A protein surface that mixes oily side chains with charged and polar ones poses a double problem. A binder must shelter the oily groups from water, yet replace the hydrogen bonds of any polar group it buries. The site here is such a mixture, on an RRM domain-containing protein from Pontibacterium (the sequence may be just one domain of it), and the binder is a 123-residue nanobody.

Target sequence: MEKIQMIIAINNLPSDTSIHDVCELFFSDNRIENISFSEEGNAERVIAWIRFNQMSRVELNRNVGRLNQHFHKQRRLEAYAPLFFN

Starting nanobody: QVQLVESGGGLVQAGGSLRLSCAASGRTSSIVEVGWFRQAPGKERESVAAIEISKGYTHYADSVKGRFTISRDNSKNTVYLQMNSLKPEDTAVYYCAAALLVDPDTGELIVYWGQGTQVTVSS

A model of the two together, with the target as the first chain:
């Protein structure tokens, strides 16, 4: 059975977003295991992919709800929890 | 219960295109995400692309970005993988998978897999 990972994706971040900036969005939660960035055809925006090592699905979804549509640096963020991440 | 049927695989020349389909039937209303995976001989199965059903968010493996596109036709319960600029290293069995939310309170999920479709890209 394929293991479902605890990942949050945050879209519409400024292109200069750092790992530190992402950590602050989660109040420097020590359960963050990995942060990576990708661009989806728009060099002015980045997507952050955050993997957590000990967060329950309920708490993960709570963070998604808090961050989705959150205003950050004059942008409305779009957050979701991808299930099939490599 | 959900059944997934892949189609659209085949033999194609390098630089060519293929479109894979993943048709879902059964209790499809609980599907929250559909993904494409691939497995080449002697390698581990890897994620290729996925689409989150409610908002349509997508993501891709680095090796396929800009060449592959995942999409969904809600009227037919079908998810597609458009594969352009195919390379010999794309040769693999391609599987679709659907994650279903079985308990919204706990977030419990179950995953159904298709049987796979072969894609072979010749030089």
């Amino acid at each position: 059975m394929e293991k479902i990972q605890m990942i949050i994706a945050i879209n519409n971040l400024p292109s200069d977003t750092s790992i530190h900036d992402v950590c602050e969005l989660f109040f420097s939660d020590n359960r963050i295991e990995n942060i990576s960035f990708s661009e989806e055809g728009n060099a002015e925006r980045v997507i952050a992919w955050i993997r957590f090592n000990q967060m329950s699905r309920v708490e993960l979804n709570r963070n998604v709800g808090r961050l989705n549509q959150h205003f950050h640096k004059q942008r409305r963020l779009e957050a979701y929890a991808p299930l099939f991440f490599n | 219960q959900v059944q997934l049927v892949e189609s659209g695989g085949g033999l194609v020349q390098a630089g060519g295109s293929l479109r894979l389909s993943c048709a879902a039937s059964g209790r499809t209303s609980s599907i929250v995400e559909v993904g494409w995976f691939r497995q080449a001989p002697g390698k581990e199965r890897e994620s290729v692309a996925a689409i989150e059903i409610s908002k349509g968010y997508t993501h891709y493996a680095d090796s396929v970005k800009g060449r592959f596109t995942i999409s969904r036709d809600n009227s037919k319960n079908t998810v597609y993988l458009q594969m352009n600029s195919l390379k010999p290293e794309d040769t693999a069995v391609y599987y679709c998978a659907a994650a279903l939310l079985v308990d919204p309170d706990t977030g419990e999920l179950i995953v159904y897999w298709g049987q796979g479709t072969q894609v072979t890209v010749s030089s």

Residues are numbered sequentially along each chain, not by an antibody scheme. Every structure and every effect on binding is a computed prediction, not a measurement.

In the starting model, the target's loop residue Phe84 is surrounded by the binder's Glu33 (CDR1), Phe37 (framework), Ala97, Ala99 and Val111 (CDR3). The binder's Glu33, Ser47 and His59 hydrogen-bond to that loop's backbone. In CDR2, Glu52 and Tyr57 rest against the target's Tyr80, while Leu109 and Val111 in CDR3 cover the target's Ile4. This design is the current lead until a mutant beats it.

Ala99→Val with Thr106→Asp is predicted to make the binder less sticky toward the target. Both positions lie in CDR3, where Ala99 touches the target's Phe84 and Thr106 only brushes its Arg57 and Val58. An aspartate might pair with that arginine, but the mutant has no reliable modelled pose, and either edit could be responsible.

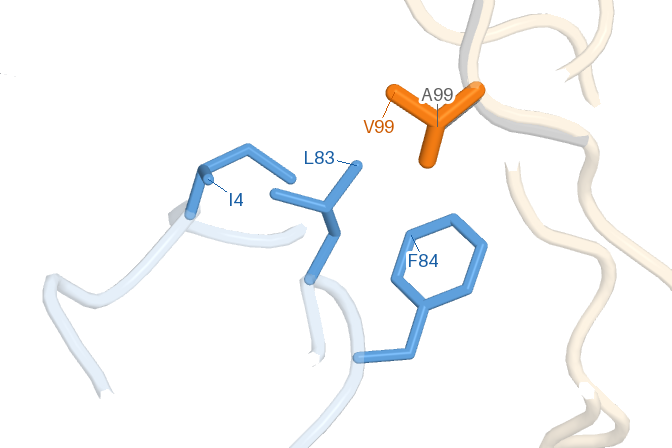
Ala99→Val beside the target's Ile4, Leu83 and Phe84, with the old side chain gray, the new one orange and target residues blue, as in the other close-ups. In every panel, a dashed line is a polar contact in that particular model; the text follows the consensus of the predictions, so the two can differ.

The computed verdict on Ala99→Ile with Asp105→Arg is reduced binding. Isoleucine puts a larger, branched group where alanine meets the target's Phe84, and arginine reverses the charge of a CDR3 residue that grazes the target's Val58. No convincing complex emerges, so crowding and charge both remain suspects.

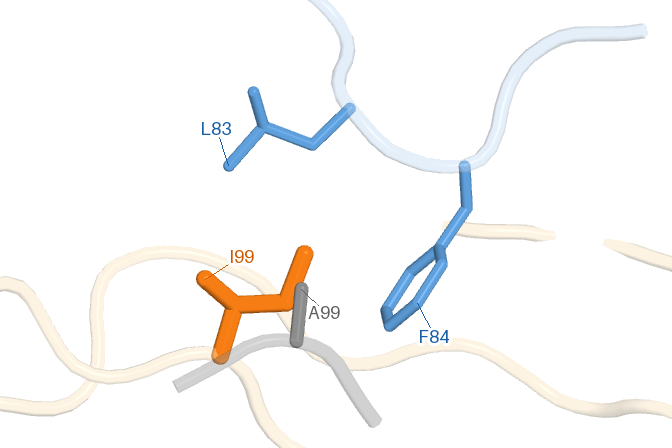
Ala99→Ile with the target's Leu83 and Phe84.

Against the current lead, Gly35→His with Ala50→Val is predicted to bind worse. These small residues, in CDR1 and CDR2, each sit just within reach of the target's Phe84. Enlarging both may take away room the ring needs, although the mutant's placement is too uncertain to show it.

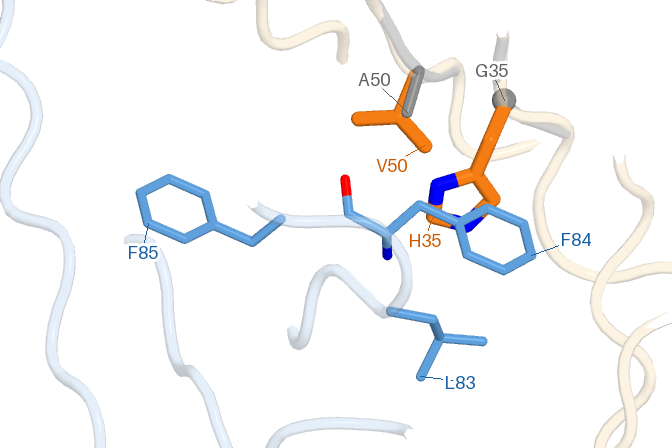
Gly35→His and Ala50→Val, laid onto the earlier design's pose, with the target's Leu83, Phe84 and Phe85.

The expected outcome of Tyr57→Arg with Thr106→Lys is a loss of binding. The binder's Tyr57 lies against the target's Glu78 and Tyr80, so arginine gives up an aromatic face for a possible salt bridge. Lysine adds positive charge near the target's Arg57. Either could hurt, and no dependable pose is available to separate them.

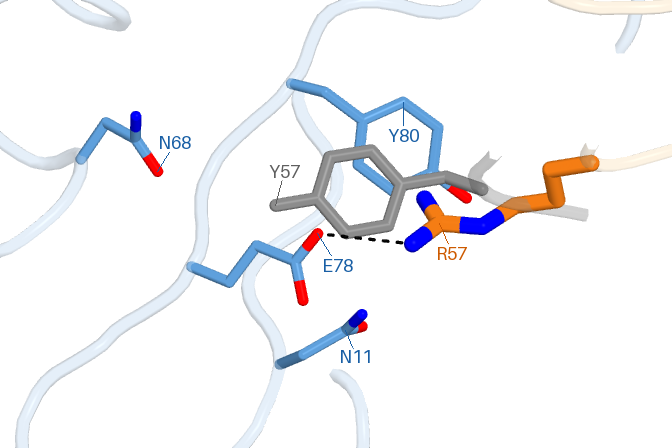
Tyr57→Arg among the target's Asn11, Asn68, Glu78 and Tyr80.

Thr58→Ser leaves the binder about as sticky as before in the prediction. This CDR2 threonine skims the target's Trp49 and Tyr80, and the serine just as lightly skims its Glu40 and Tyr80. The hydroxyl stays, and the lost methyl group apparently does little. The edit is not kept.

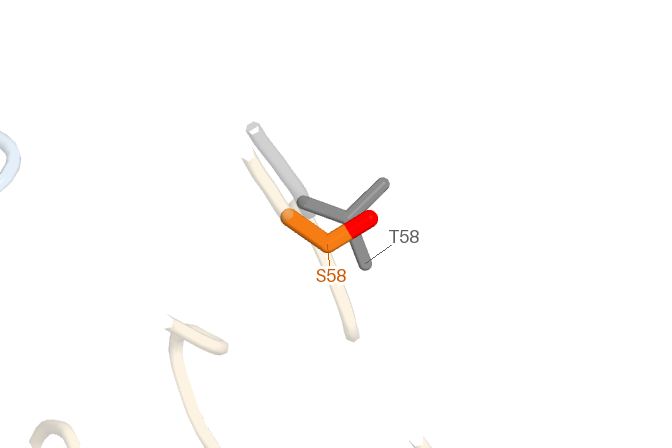
Thr58→Ser, with no target residue close enough to be drawn.

For Ala99→Val alone, the modelled verdict is weaker binding. Alanine's methyl group sits against the target's Phe84, and with valine the binder no longer docks convincingly. Because this edit is isolated, it teaches more than the earlier pairs: the space probably suits a methyl group and cannot take a branched side chain, however oily.

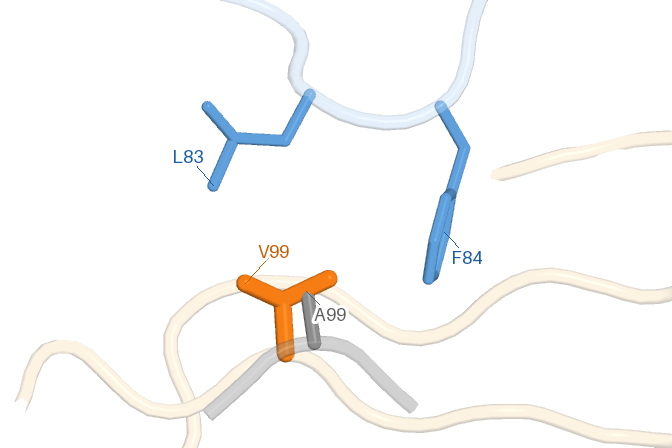
Ala99→Val next to the target's Leu83 and Phe84.

Compared with the current lead, Gly35→Phe with Thr58→Met comes out worse in predicted binding. Phenylalanine brings a full ring to a position at the edge of the target's Phe84, while methionine lengthens a side chain near its Trp49 and Tyr80. The pose becomes unreliable. As with histidine, a ring at binder position 35 may be too bulky, but methionine is not cleared.

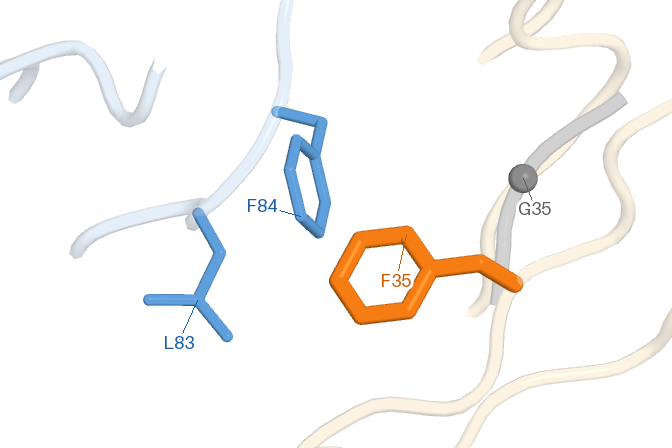
Gly35→Phe near the target's Leu83 and Phe84.

The computed result of Glu33→Tyr with Asp105→Val is a loss of binding. The binder's Glu33 lies along the target's Pro82, Leu83 and Phe84 and hydrogen-bonds to the backbone of the latter two. Tyrosine is unlikely to reproduce that geometry, and valine removes a charge near the target's Val58. With no trustworthy pose, the lost bonds are only a plausible cause.

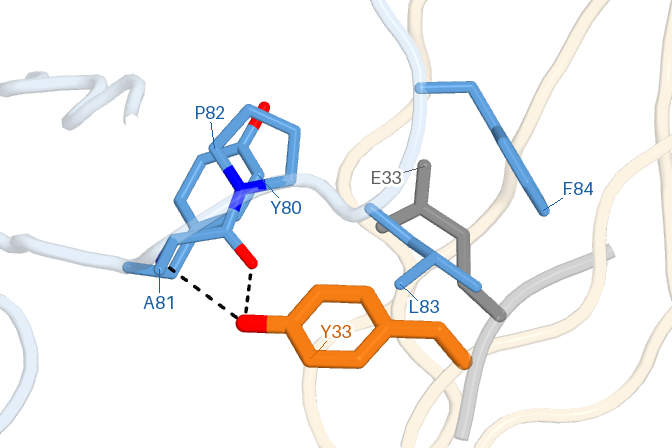
Glu33→Tyr alongside the target's Tyr80, Ala81, Pro82, Leu83 and Phe84.

Asp105→Val with Gly107→Arg renders the binder less sticky, by prediction. Both CDR3 residues make only glancing contact, Asp105 with the target's Val58 and Gly107 with its Arg57. Together the edits make the loop more positive beside that arginine, so repulsion could explain why no firm pose is found.

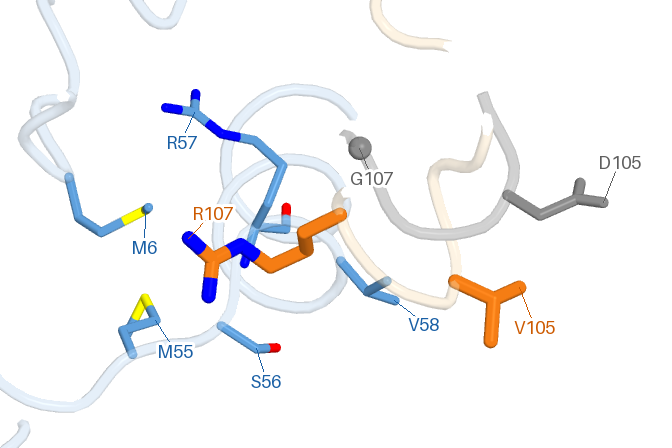
Gly107→Arg and Asp105→Val with the target's Met6, Met55, Ser56, Arg57 and Val58.

The predicted verdict on Glu33→Phe with Ala97→Tyr is reduced binding. Both original residues touch the target's Phe84. Phenylalanine cannot make glutamate's hydrogen bonds, and tyrosine needs far more room than alanine. The complex is no longer modelled with confidence, a reminder that adding rings around an aromatic target residue does not ensure stacking.

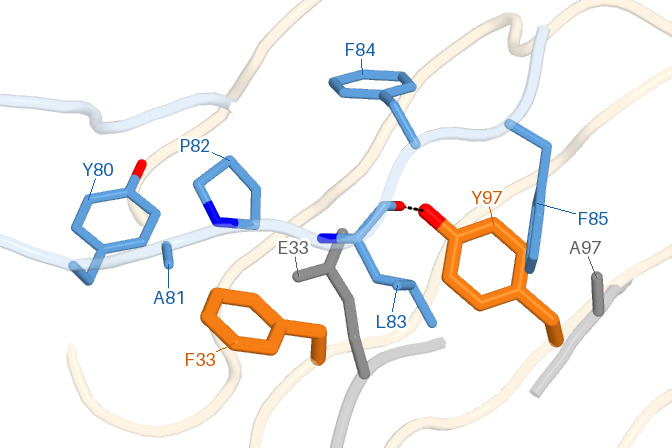
Glu33→Phe and Ala97→Tyr around the target's Tyr80, Ala81, Pro82, Leu83, Phe84 and Phe85.

Set beside the current lead, Ala98→Tyr with Gly107→Arg is expected to bind worse. The binder's Ala98, in CDR3, has only marginal contact with the target's Phe84, so a tyrosine might disturb the nanobody's own packing. Arginine again approaches the target's Arg57. Neither idea can be checked, since the mutant finds no settled placement.

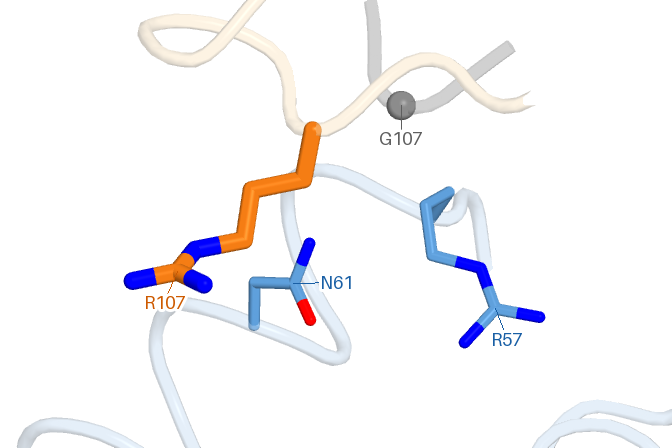
Gly107→Arg near the target's Arg57 and Asn61.

The modelled outcome of Glu52→Asp with Ala99→Val is a loss of binding. Aspartate shortens a side chain that rests on the target's Tyr80, and valine returns beside its Phe84. The pose is again uncertain. Since that valine is unfavorable alone, we learn little about binder position 52.

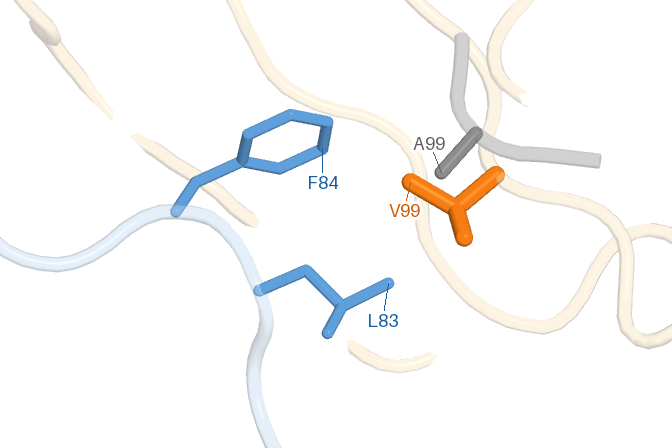
Ala99→Val with the target's Leu83 and Phe84.

Gly35→Asp with Thr58→Ser is predicted to make the binder far stickier. Where glycine scarcely reaches the target's Phe84, aspartate now presses against it, and the binder's Ser58 makes a backbone hydrogen bond with the target's Tyr80. Elsewhere, the binder's Tyr57 gains a hydrogen bond to the target's Asn68, while Glu33 lets go of the target's Pro82 and Phe84 but keeps Leu83.

Serine alone made little difference, which points toward aspartate, though the two may cooperate. A carboxylate is an unexpected neighbor for a phenyl ring; perhaps its compact shape fills a gap and helps the interface resettle. This mutant becomes the current lead, with both edits carried forward.

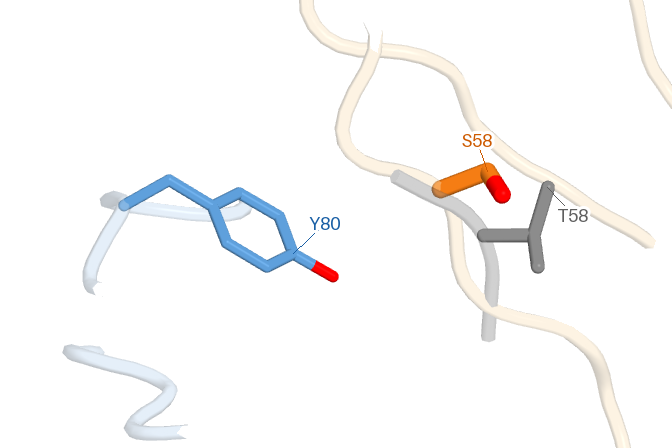
Thr58→Ser beside the target's Tyr80.

The computed verdict on Asp35→Ser with Val111→Asn is greatly reduced binding. Serine shrinks and neutralizes the side chain against the target's Phe84, while asparagine puts a polar amide where valine covers the target's Ile4. Both could weaken the packing, and the mutant has no credible pose to apportion the loss.

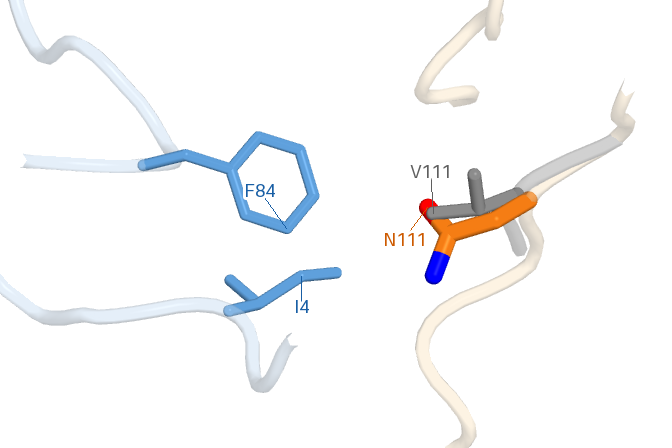
Val111→Asn, laid onto the earlier design's pose, with the target's Ile4 and Phe84.

Relative to the current lead, Gly107→Glu is predicted to bind better. Glycine only brushes the target's helical residues Arg57 and Val58, whereas glutamate leans on Val58 and hydrogen-bonds to the target's Asn61. The gain belongs to this single edit and probably comes from reaching previously unused surface. Negative charge may also suit the nearby arginine, though no salt bridge is modelled. The mutant becomes the current lead.

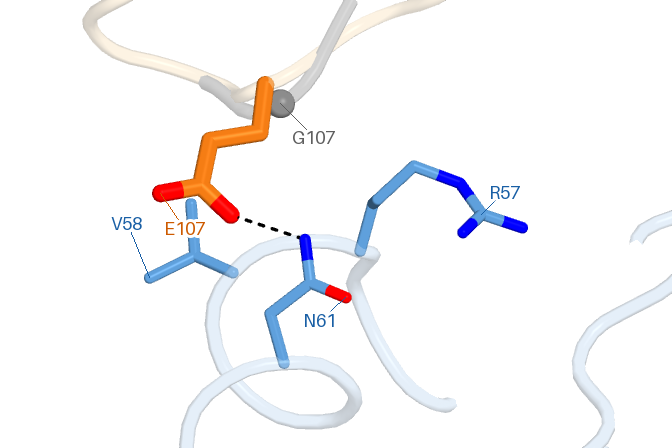
Gly107→Glu with the target's Arg57, Val58 and Asn61.

The expected outcome of Asp35→Tyr with Glu107→Trp is a large loss of binding. Tyrosine replaces the compact contact with the target's Phe84, and tryptophan replaces the side chain engaging its Val58 and Asn61. No reliable pose remains. Earlier mutants with rings at binder position 35 also fared poorly, so tryptophan need not be the cause.

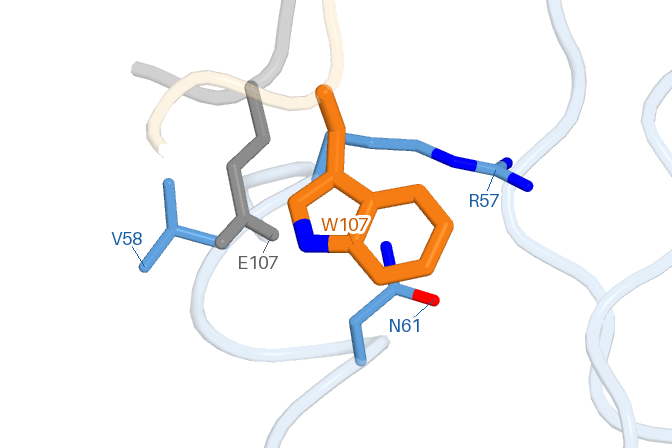
Glu107→Trp against the target's Arg57, Val58 and Asn61.

Lys55→Trp with Glu107→Tyr renders the binder stickier in the prediction. In CDR2, lysine hardly reaches the target's Asn68, while tryptophan settles on its Gln69. Tyrosine gives up the hydrogen bond to the target's Asn61 but lies across Arg57, Val58 and Asn61 together. The binder's framework Arg45 also gains a salt bridge with the target's Glu2, and its Tyr57 now touches the target's Ala79. Broad rings plausibly cover these outer patches well, though the credit cannot be divided. Both edits pass into the current lead.

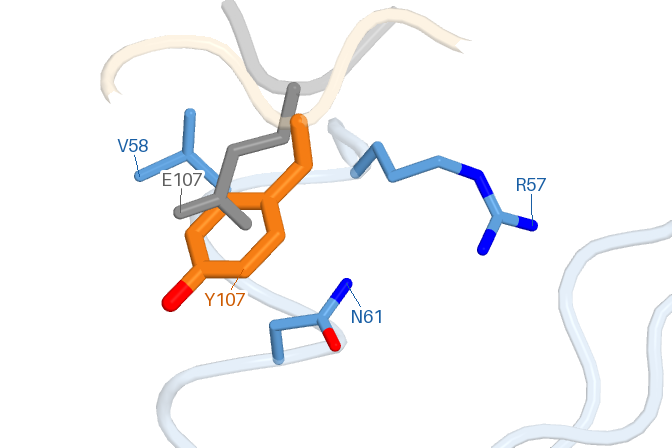
Glu107→Tyr with the target's Arg57, Val58 and Asn61.

The modelled verdict on Glu33→Arg with Asp35→Tyr is sharply reduced binding. The binder's Glu33 touches the target's Leu83 and hydrogen-bonds to its backbone, and Asp35 meets the target's Phe84. The edits replace both acids with larger residues, one positive, and the docking becomes uncertain. Lost hydrogen bonding and crowding are both reasonable explanations.

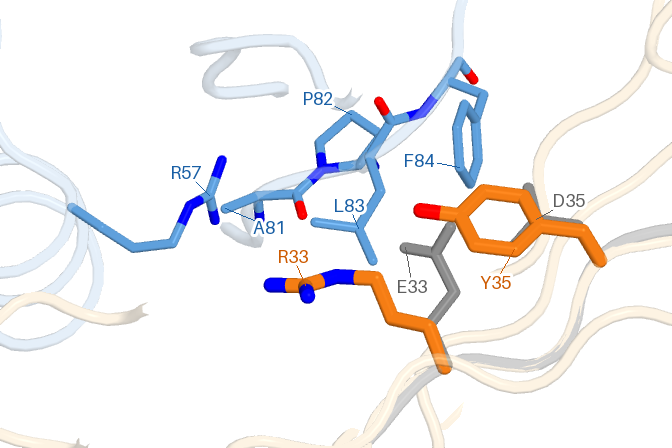
Glu33→Arg and Asp35→Tyr, laid onto the earlier design's pose, with the target's Arg57, Ala81, Pro82, Leu83 and Phe84.

The best design overall carries Gly35→Asp, Lys55→Trp, Thr58→Ser and Gly107→Tyr. It is predicted to bind far better than the start, and its interface is modelled with confidence.

Final nanobody: QVQLVESGGGLVQAGGSLRLSCAASGRTSSIVEVDWFRQAPGKERESVAAIEISWGYSHYADSVKGRFTISRDNSKNTVYLQMNSLKPEDTAVYYCAAALLVDPDTYELIVYWGQGTQVTVSS

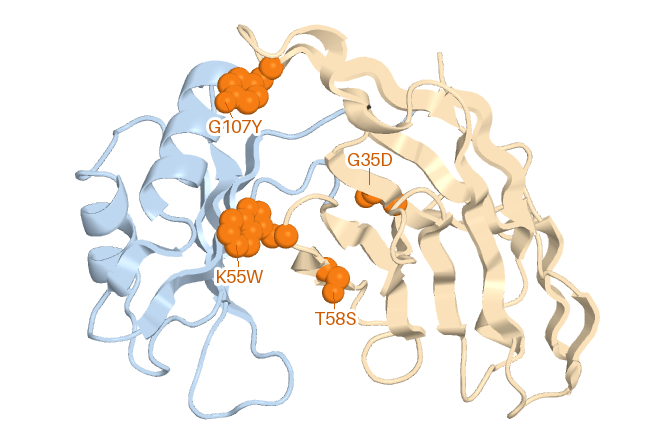
The whole final complex, with the target pale blue, the binder pale orange and side chains that differ from the start as orange spheres.

The predictions favor a close, uncrowded fit around the target's Leu83 and Phe84. On the binder, that means Glu33 to hydrogen-bond with the backbone, compact Asp35 and aromatic Phe37 against the ring, and alanine at 99. The binder's Leu109 and Val111 supply oily cover for the target's Ile4.

Farther out, the predictions favor aromatic side chains with polar groups. The binder's Trp55, Tyr57 and His59 spread over the target's Asn68, Gln69, Tyr80 and Trp49, with Ser58 retained between them. Binder position 107 does well with a side chain that reaches the target's helix, either glutamate or, alongside Trp55, tyrosine. The framework's Arg45 and Lys65 pair with the target's Glu2 and Glu40.

The clearest thing to avoid is a branched side chain at binder position 99. The predictions also disfavor rings at 35 or 97, replacing Glu33, a polar residue at 111, and added positive charge near the target's Arg57, although each of these warnings rests on mutants with paired edits.